A nanobody at the helical face of a YdhG-like protein

A phenylalanine is the only aromatic residue in a helical site otherwise made largely of small, aliphatic and charged side chains. The site belongs to a YdhG-like domain-containing protein from Corynebacterium flavescens, and the binder is a nanobody of 125 residues. All structures and outcomes described here are computed, with the modelled interface as the basis for judgment, and none is measured.

The target, possibly one domain of the full protein: MSTVDSYLEKFPEAHAARLSELRALIREELPKAQEEIKWSSPAYSTETILVTFAGFKKHFNVYFTPSTMQACAELLAEYKTGKSALSLDYDKPLPRALLTKLLAFRRAEYERDDIGWM

The starting nanobody: QVQLQESGGGLVQPGGSLRLSCAASGFPVYLASLGWFRQAPGKEREFVAASNLMLEKTNYADSVKGRFTISTDNAKNTVYLQMNSLNSGDTAVYYCAARTKGLRISEDPSAYDYWGQGTQVTVSS

This is the structural model for those sequences.
Amino acid sequence: MSTVDSYLEKFPEAHAARLSELRALIREELPKAQEEIKWSSPAYSTETILVTFAGFKKHFNVYFTPSTMQACAELLAEYKTGKSALSLDYDKPLPRALLTKLLAFRRAEYERDDIGWM
Amino acid sequence: QVQLQESGGGLVQPGGSLRLSCAASGFPVYLASLGWFRQAPGKEREFVAASNLMLEKTNYADSVKGRFTISTDNAKNTVYLQMNSLNSGDTAVYYCAARTKGLRISEDPSAYDYWGQGTQVTVSS
Repeated sequence: MSTVDSYLEKFPEAHAARLSELRALIREELPKAQEEIKWSSPAYSTETILVTFAGFKKHFNVYFTPSTMQACAELLAEYKTGKSALSLDYDKPLPRALLTKLLAFRRAEYERDDIGWM
Repeated sequence: QVQLQESGGGLVQPGGSLRLSCAASGFPVYLASLGWFRQAPGKEREFVAASNLMLEKTNYADSVKGRFTISTDNAKNTVYLQMNSLNSGDTAVYYCAARTKGLRISEDPSAYDYWGQGTQVTVSS
């Protein structure tokens, strides 16, 4: 049985705490999304995946669609990003305002334009 | 469906004021760049004002700066253009526009993917 609870148990205490902050924020901002493990990572879905995240040894990533990343590029200018990934340090405070905006945009792009998960 | 509907146009005397409204549906206004454009007969559509709440940016055409104010009411999902000190050069059809695929505001009409039908503003003595 794979759950986000069991996923978090495999990280050091400080890293799991940071990822738990992210989890709580995602659930707050996407209250209709179902939480599950997909491809070994926490995923949040309605009719489509809206957001996923993955913890790594020294950093964690929050994954959005390429369209969300592209549309919000000005908000992401000071952050490390890929085509669909926002990379964040465990040691820095969670950027809650940024993440709230990205989650709202991703949710709206699906609801408005039916943009699914890549 | 994204839809924009302008209202509040009309006939006004020089020096007067009007407030235009643009009711939006199908998207939250705070997630888009919102613009006002205008077109006088025989002229090209020109930029008036634009804003994006996420970027905390607002811009105005030089000809309206200090006289016009763009604002939003998120609860009503509506954007406004307060127009003060109107003169005959402000006579035009005013259009509300939204850019939903990116947050950067633009003075270029081609950057906006949704448009209202327009509302007439006529300034006459």

Numbering is sequential along each chain and follows no antibody scheme. Both chains have a K101, so ownership needs watching.

In the starting model, the phenylalanine, target F105, meets binder L103 of CDR3, which also lies against target C72 and L75 and forms a backbone-to-backbone hydrogen bond with target A71. CDR2 reaches target E74, L75 and K101, while CDR1 touches target A104 and R112. Each round alters the working design, meaning the best one so far.

Round 1. The changes are T100→A and R104→Y, both in CDR3. Binder T100 rests against target R112 and shares a backbone hydrogen bond with it, while binder R104 lies along target E74 in a salt bridge. Should this pair be adopted, the target is predicted to be held far more weakly. The variant finds no reliable pose, so its contacts cannot be read. Alanine shortens one side chain and tyrosine removes the charge of the other, and either could be responsible. Both changes are dropped.

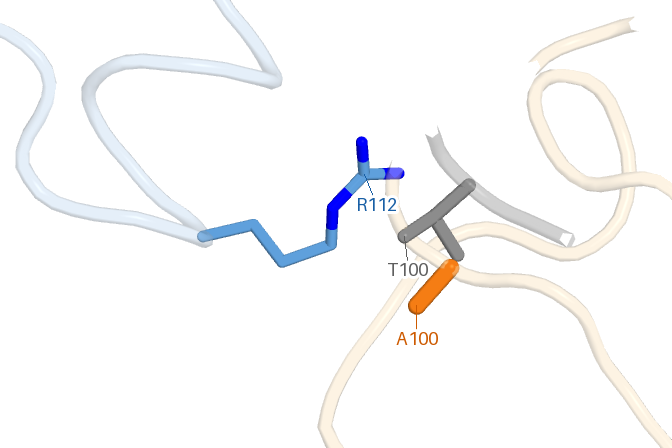
T100→A beside target R112, with the old side chain in gray, the new one in orange and the target in blue. These views use one predicted model apiece and draw its polar contacts as dashes; the description keeps to bonds found in a majority of the models.

Round 2. M54→Y in CDR2 comes with T100→F in CDR3. Binder M54 leans on target K101 and makes a backbone hydrogen bond to it, and T100 sits against target R112. Predicted affinity for the target worsens sharply, and the model cannot place the nanobody with confidence. Rigid rings replace a flexible methionine and a compact threonine, so a poor fit is plausible at either position. The working design is unchanged.

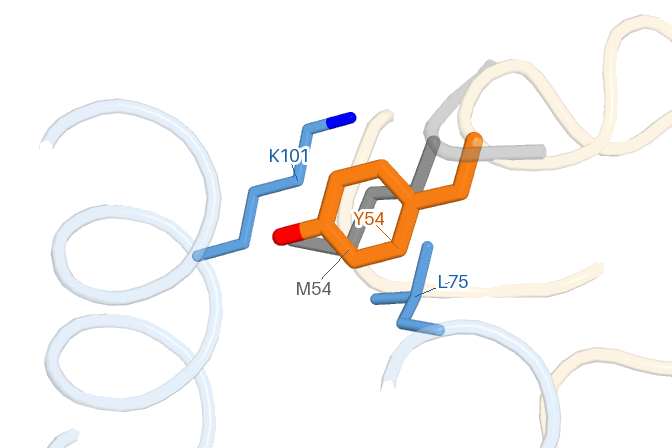
M54→Y with target L75 and K101.

Round 3. N52→S alters a CDR2 residue that has no lasting contact with the target, and G102→Y a CDR3 residue that only grazes target A71. With these changes, the modelled complex seems more tightly bound. Binder S52 stays out of contact, but Y102 now lies against target Q70. Binder K101 loses its salt bridge to target D113, along with its closeness to the like charge of target R112. The added ring surface and the relief of repulsion may both help, although an indirect effect of S52 cannot be excluded. Both changes enter the working design.

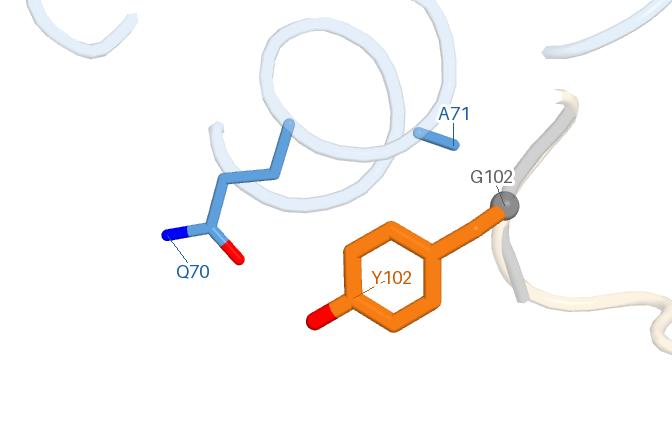
G102→Y with target Q70 and A71.

Round 4. L31→F in CDR1 is paired with K101→D in CDR3. Binder L31 sits on target A104, and binder K101 now only brushes target A71, F105 and D113. If both are adopted, the expected hold on the target is much weaker. No dependable pose emerges. Aspartate trades a long, positive side chain for a short, negative one near the acidic target D113, a plausible liability, but the larger residue at position 31 could contribute too. Neither is kept.

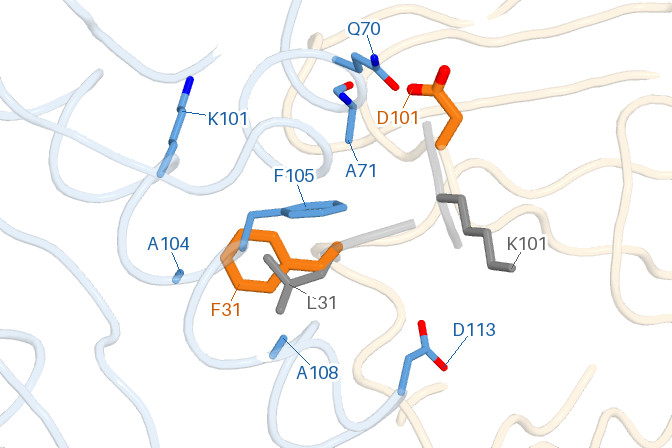
L31→F and K101→D, laid onto the earlier design's pose, with target Q70, A71, K101, A104, F105, A108 and D113.

Round 5. T100→D and K101→D place adjacent aspartates in CDR3. The threonine has its backbone hydrogen bond and packing with target R112, and the lysine lightly touches target A71, F105 and D113. Computed affinity falls steeply, again without a trustworthy pose. An acid might seem a natural partner for target R112, but target D113 is next door and may repel it. The pair is set aside.

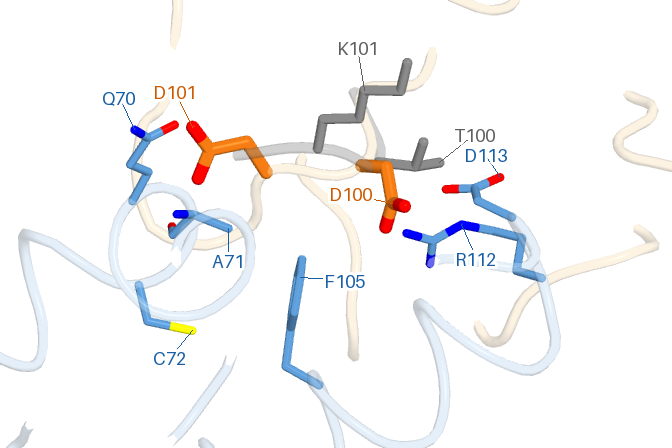
T100→D and K101→D, laid onto the earlier design's pose, with target Q70, A71, C72, F105, R112 and D113.

Round 6. The changes are L55→Q in CDR2 and R104→G in CDR3. Binder L55 nestles against target E74 and L75, and binder R104 also lies on E74. With this pair, the predicted complex seems far more loosely bound, and its geometry is uncertain. Glutamine brings a polar amide to a leucine-to-leucine contact, while glycine removes a side chain and makes the loop more flexible. Together they probably strip the cover from this part of the target. Both are discarded.

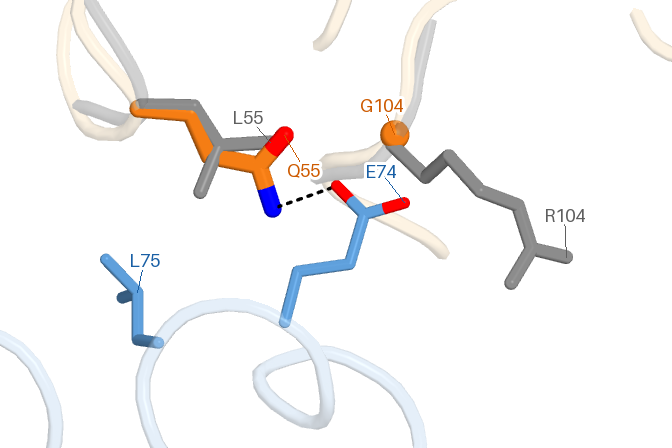
L55→Q and R104→G with target E74 and L75.

Round 7. M54→W in CDR2 accompanies Y102→E in CDR3. Binder M54 packs and hydrogen bonds with target K101, and binder Y102 rests on target Q70. Should these be adopted, the target is expected to be held more weakly. The model settles on no convincing arrangement. Tryptophan may be too bulky for the methionine's place, and glutamate exchanges a broad ring for a charge that is costly to bury, but the two effects cannot be separated. The working design stands.

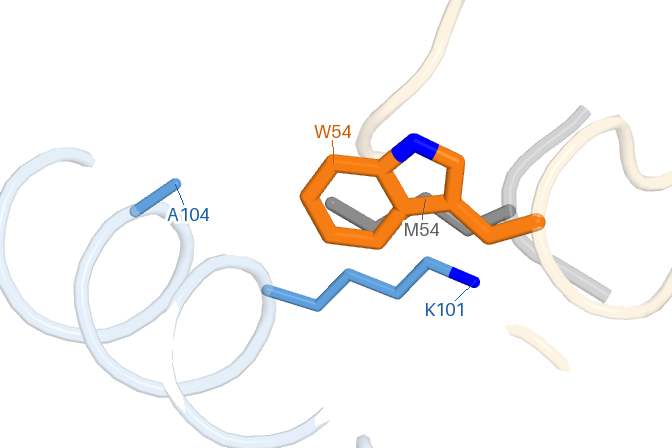
M54→W with target K101 and A104.

Round 8. F27→Q in CDR1 is combined with K101→I in CDR3. Binder F27 just reaches target R112, and binder K101 skims target A71, F105 and D113. Predicted affinity worsens greatly, with no pose firm enough to interpret. Such light contacts do not explain the loss. Either residue may help shape its loop, and lysine has now been replaced without success by both an acidic and a nonpolar side chain, though never alone. Neither change is retained.

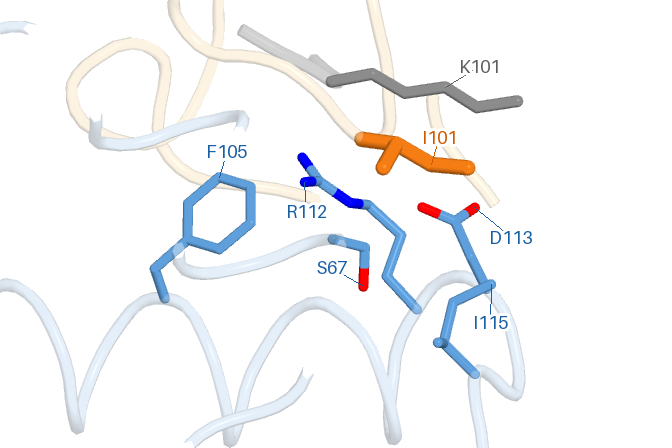
K101→I with target S67, F105, R112, D113 and I115.

Round 9. P28→S and S33→I both fall in CDR1, at positions without steady contact with the target. With them, the computed complex seems more tightly bound. Neither new residue makes steady contact either. Elsewhere, binder Y102 gains packing on target A71, T100 loses its packing on target R112, and L103 eases away from target C72 and L75. These shifts do not readily account for the gain, which may come from a different set of the loops once proline's constraint is lifted and a branched side chain added. Both changes are carried forward.

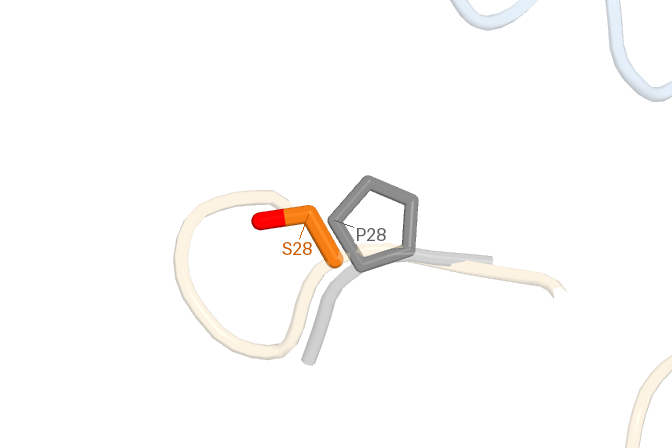
P28→S, with no target residue near enough to be drawn.

Round 10. L31→F returns in CDR1, this time with Y102→W in CDR3. Binder L31 contacts target A104, and Y102 covers target Q70 and A71. Adopting the pair is predicted to weaken the hold on the target. Binder F31 spreads over target A104, F105 and A108, and M54 gains contact with F105, but W102 only grazes Q70 and A71. The wider nonpolar contact may fail to repay what is lost at position 102, or the phenylalanine may itself fit awkwardly. The working design keeps its leucine and tyrosine.

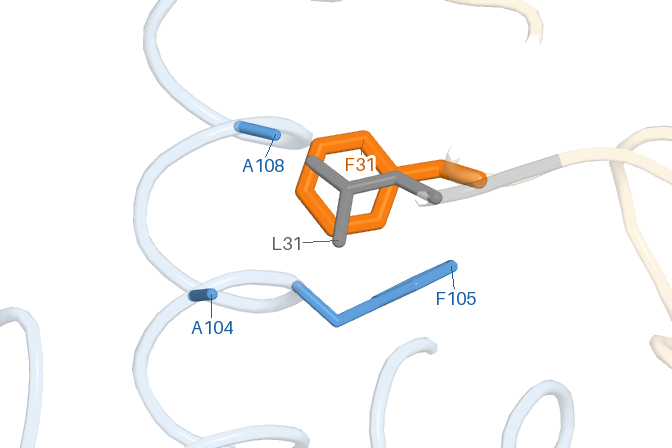
L31→F with target A104, F105 and A108.

Round 11. G26→S in CDR1 comes with Y102→F in CDR3. Binder G26 is at the fringe of target R112, and Y102 lies on target Q70 and A71. Modelled affinity is about the same. S26 remains marginal, and F102 touches Q70 and A71 only lightly. Unless the changes offset each other, neither the tyrosine hydroxyl nor close packing here seems essential, which also makes lost packing a doubtful explanation for round 10. The changes are not taken up.

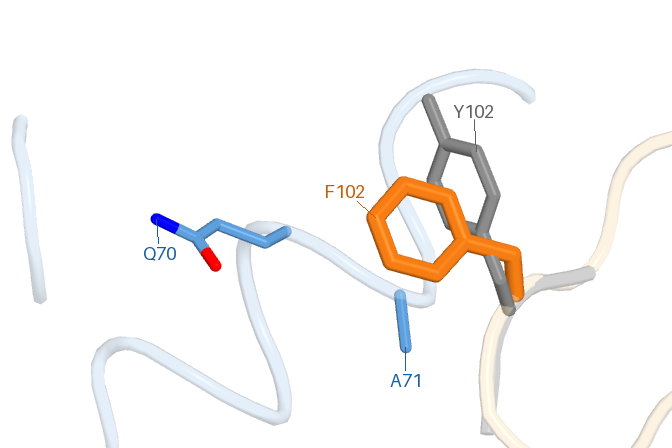
Y102→F with target Q70 and A71.

Round 12. The changes are Y30→S in CDR1 and L53→E in CDR2. Binder Y30 brushes target K101, and L53 has no persistent contact. With this pair, the predicted complex seems more tightly bound. S30 is clear of the target, while E53 comes just within reach of target K101. Binder M54 gains packing on target F105, and Y102 relaxes its contact with target Q70 and A71. Removing a ring and adding an acid near the target's lysine may let CDR2 seat better, although E53 itself shows no salt bridge. Both changes join the working design.

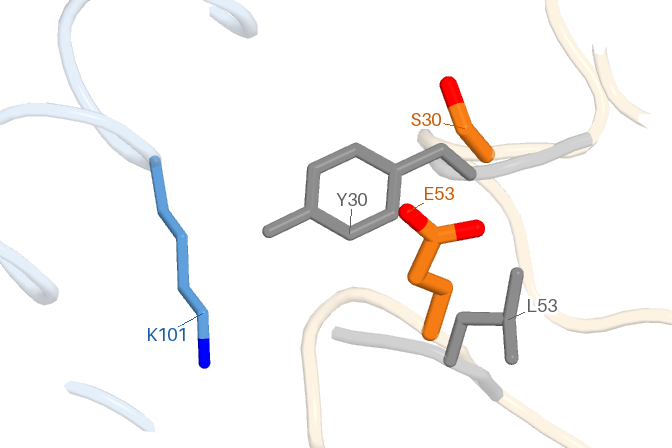
Y30→S and L53→E with target K101.

Round 13. L55→H in CDR2 is paired with L103→I in CDR3. Binder L55 lies against target E74 and L75, while L103 rests on target F105 and bonds backbone to backbone with target A71. If these are adopted, the expected hold is far weaker. H55 keeps E74 but loses L75. I103 touches target C72, L75 and F105, yet the bond to A71 disappears, as does a salt bridge between binder K57 and target E74. Binder T100 regains its packing and hydrogen bond with target R112, and R104 its packing on E74, without rescuing the design. The lost backbone bond, salt bridge and leucine contact are all plausible causes. Both changes are dropped.

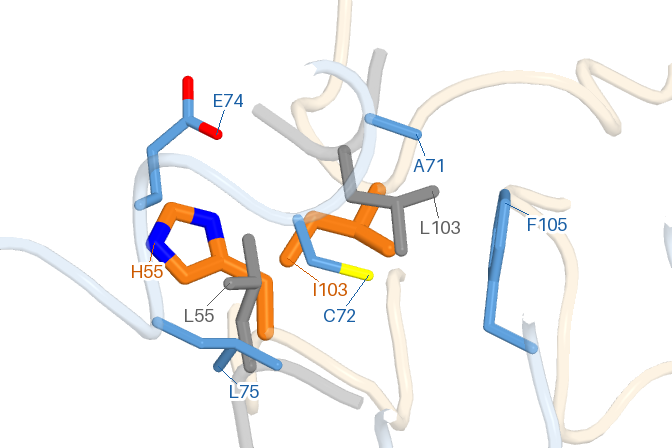
L103→I and L55→H with target A71, C72, E74, L75 and F105.

Round 14. Y102→D and L103→I alter neighbours in CDR3. Binder Y102 now only skirts target Q70, A71 and A73, and L103 has its backbone bond to A71 and its contact with F105. Predicted affinity drops heavily. D102 scarcely reaches A71, and I103 again contacts target C72, L75 and F105 while losing the backbone bond. Binder T100 returns to target R112, and binder K101 recovers its salt bridge with target D113. The repeated pattern suggests that isoleucine, which branches next to the backbone, disturbs the pairing with A71, though the aspartate may share the blame. The working design stays as it is.

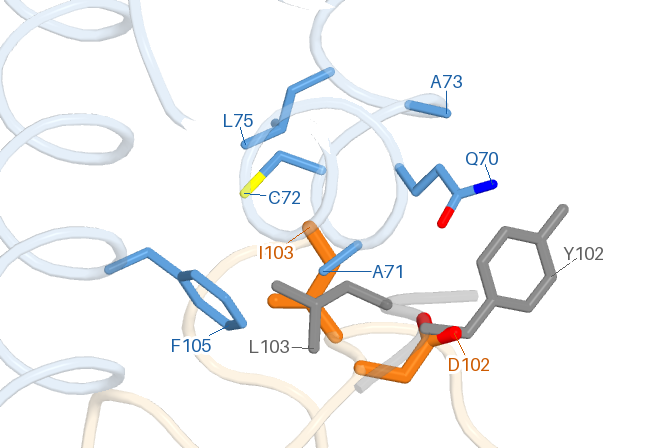
L103→I and Y102→D with target Q70, A71, C72, A73, L75 and F105.

Round 15. M54→F in CDR2 comes with R104→K in CDR3. Binder M54 lies across target K101 and F105, with a backbone hydrogen bond to the lysine, and R104 only grazes target E74. With these changes, the modelled complex seems much more loosely bound. F54 contacts target K101, A104 and F105 but loses the hydrogen bond, while binder K104 packs and forms a salt bridge with E74. Binder S28 gains contacts with target R112 and D113, and S30 with R112. However, binder L31 loses its packing on target A104, L55 its packing on E74, and E56 its salt bridge to target K101. The ring may push the nanobody into a poorer seat, consistent with the other aromatic trials at position 54, though the lysine's part is unknown. Neither change is kept.

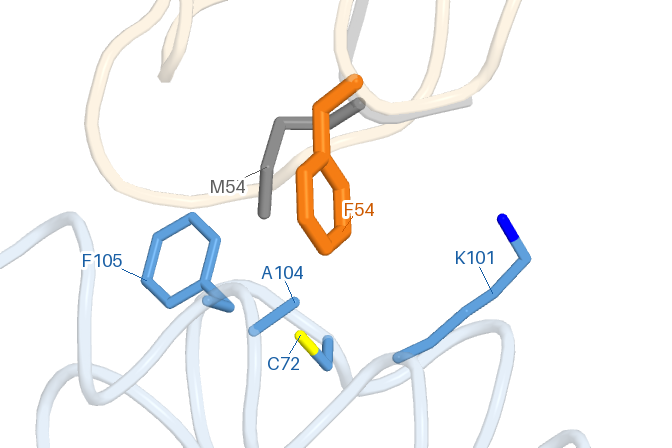
M54→F, with the old binder laid onto the new pose, beside target C72, K101, A104 and F105.

The best design is the one from round 12, carrying P28→S, Y30→S, S33→I, N52→S, L53→E and G102→Y. It is predicted to bind far better than the starting nanobody, and its modelled interface is a confident one.

Its sequence: QVQLQESGGGLVQPGGSLRLSCAASGFSVSLAILGWFRQAPGKEREFVAASSEMLEKTNYADSVKGRFTISTDNAKNTVYLQMNSLNSGDTAVYYCAARTKYLRISEDPSAYDYWGQGTQVTVSS

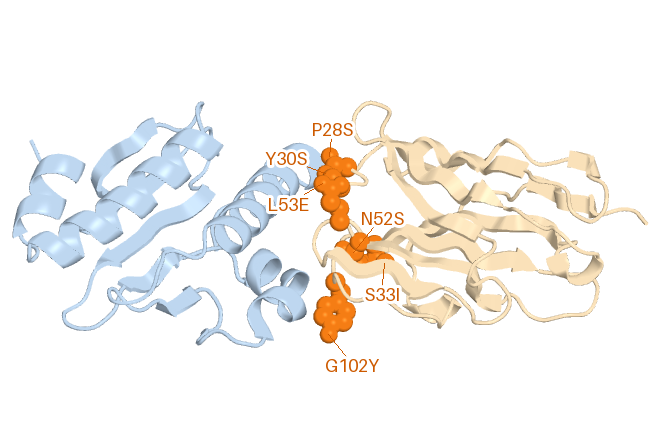
The whole final complex, with the target in pale blue, the binder in pale orange and the side chains that differ from the start as orange spheres.

The predictions favor a binder that covers the target's nonpolar centre with aliphatic side chains. Leucine at binder position 103 meets target F105 and keeps the backbone bond to A71. Methionine at 54 spans target K101 and F105, with a backbone hydrogen bond to the lysine. Leucines at 55 and 31 cover target L75 and A104 respectively. Around this centre, complementary charges pair binder E56 with target K101 and binder K57 with target E74, while the backbone of binder F27 and binder S28 hydrogen bond to target R112. The predicted gains come from changes at the margins: serines at 28, 30 and 52, isoleucine at 33, an acid at 53 near the target's lysine, and tyrosine at 102, where phenylalanine also appears tolerable.

The predictions disfavor aromatic rings at binder positions 31 and 54, polar replacements at 55, isoleucine at 103, acids at 100 to 102 and tryptophan at 102. They also favor leaving binder F27, T100, K101 and R104 in place. Every change was tested with a partner, so these preferences are inferences from pairs. Across them, keeping the backbone hydrogen bonds and the CDR2 salt bridges appears to matter more than adding new contacts.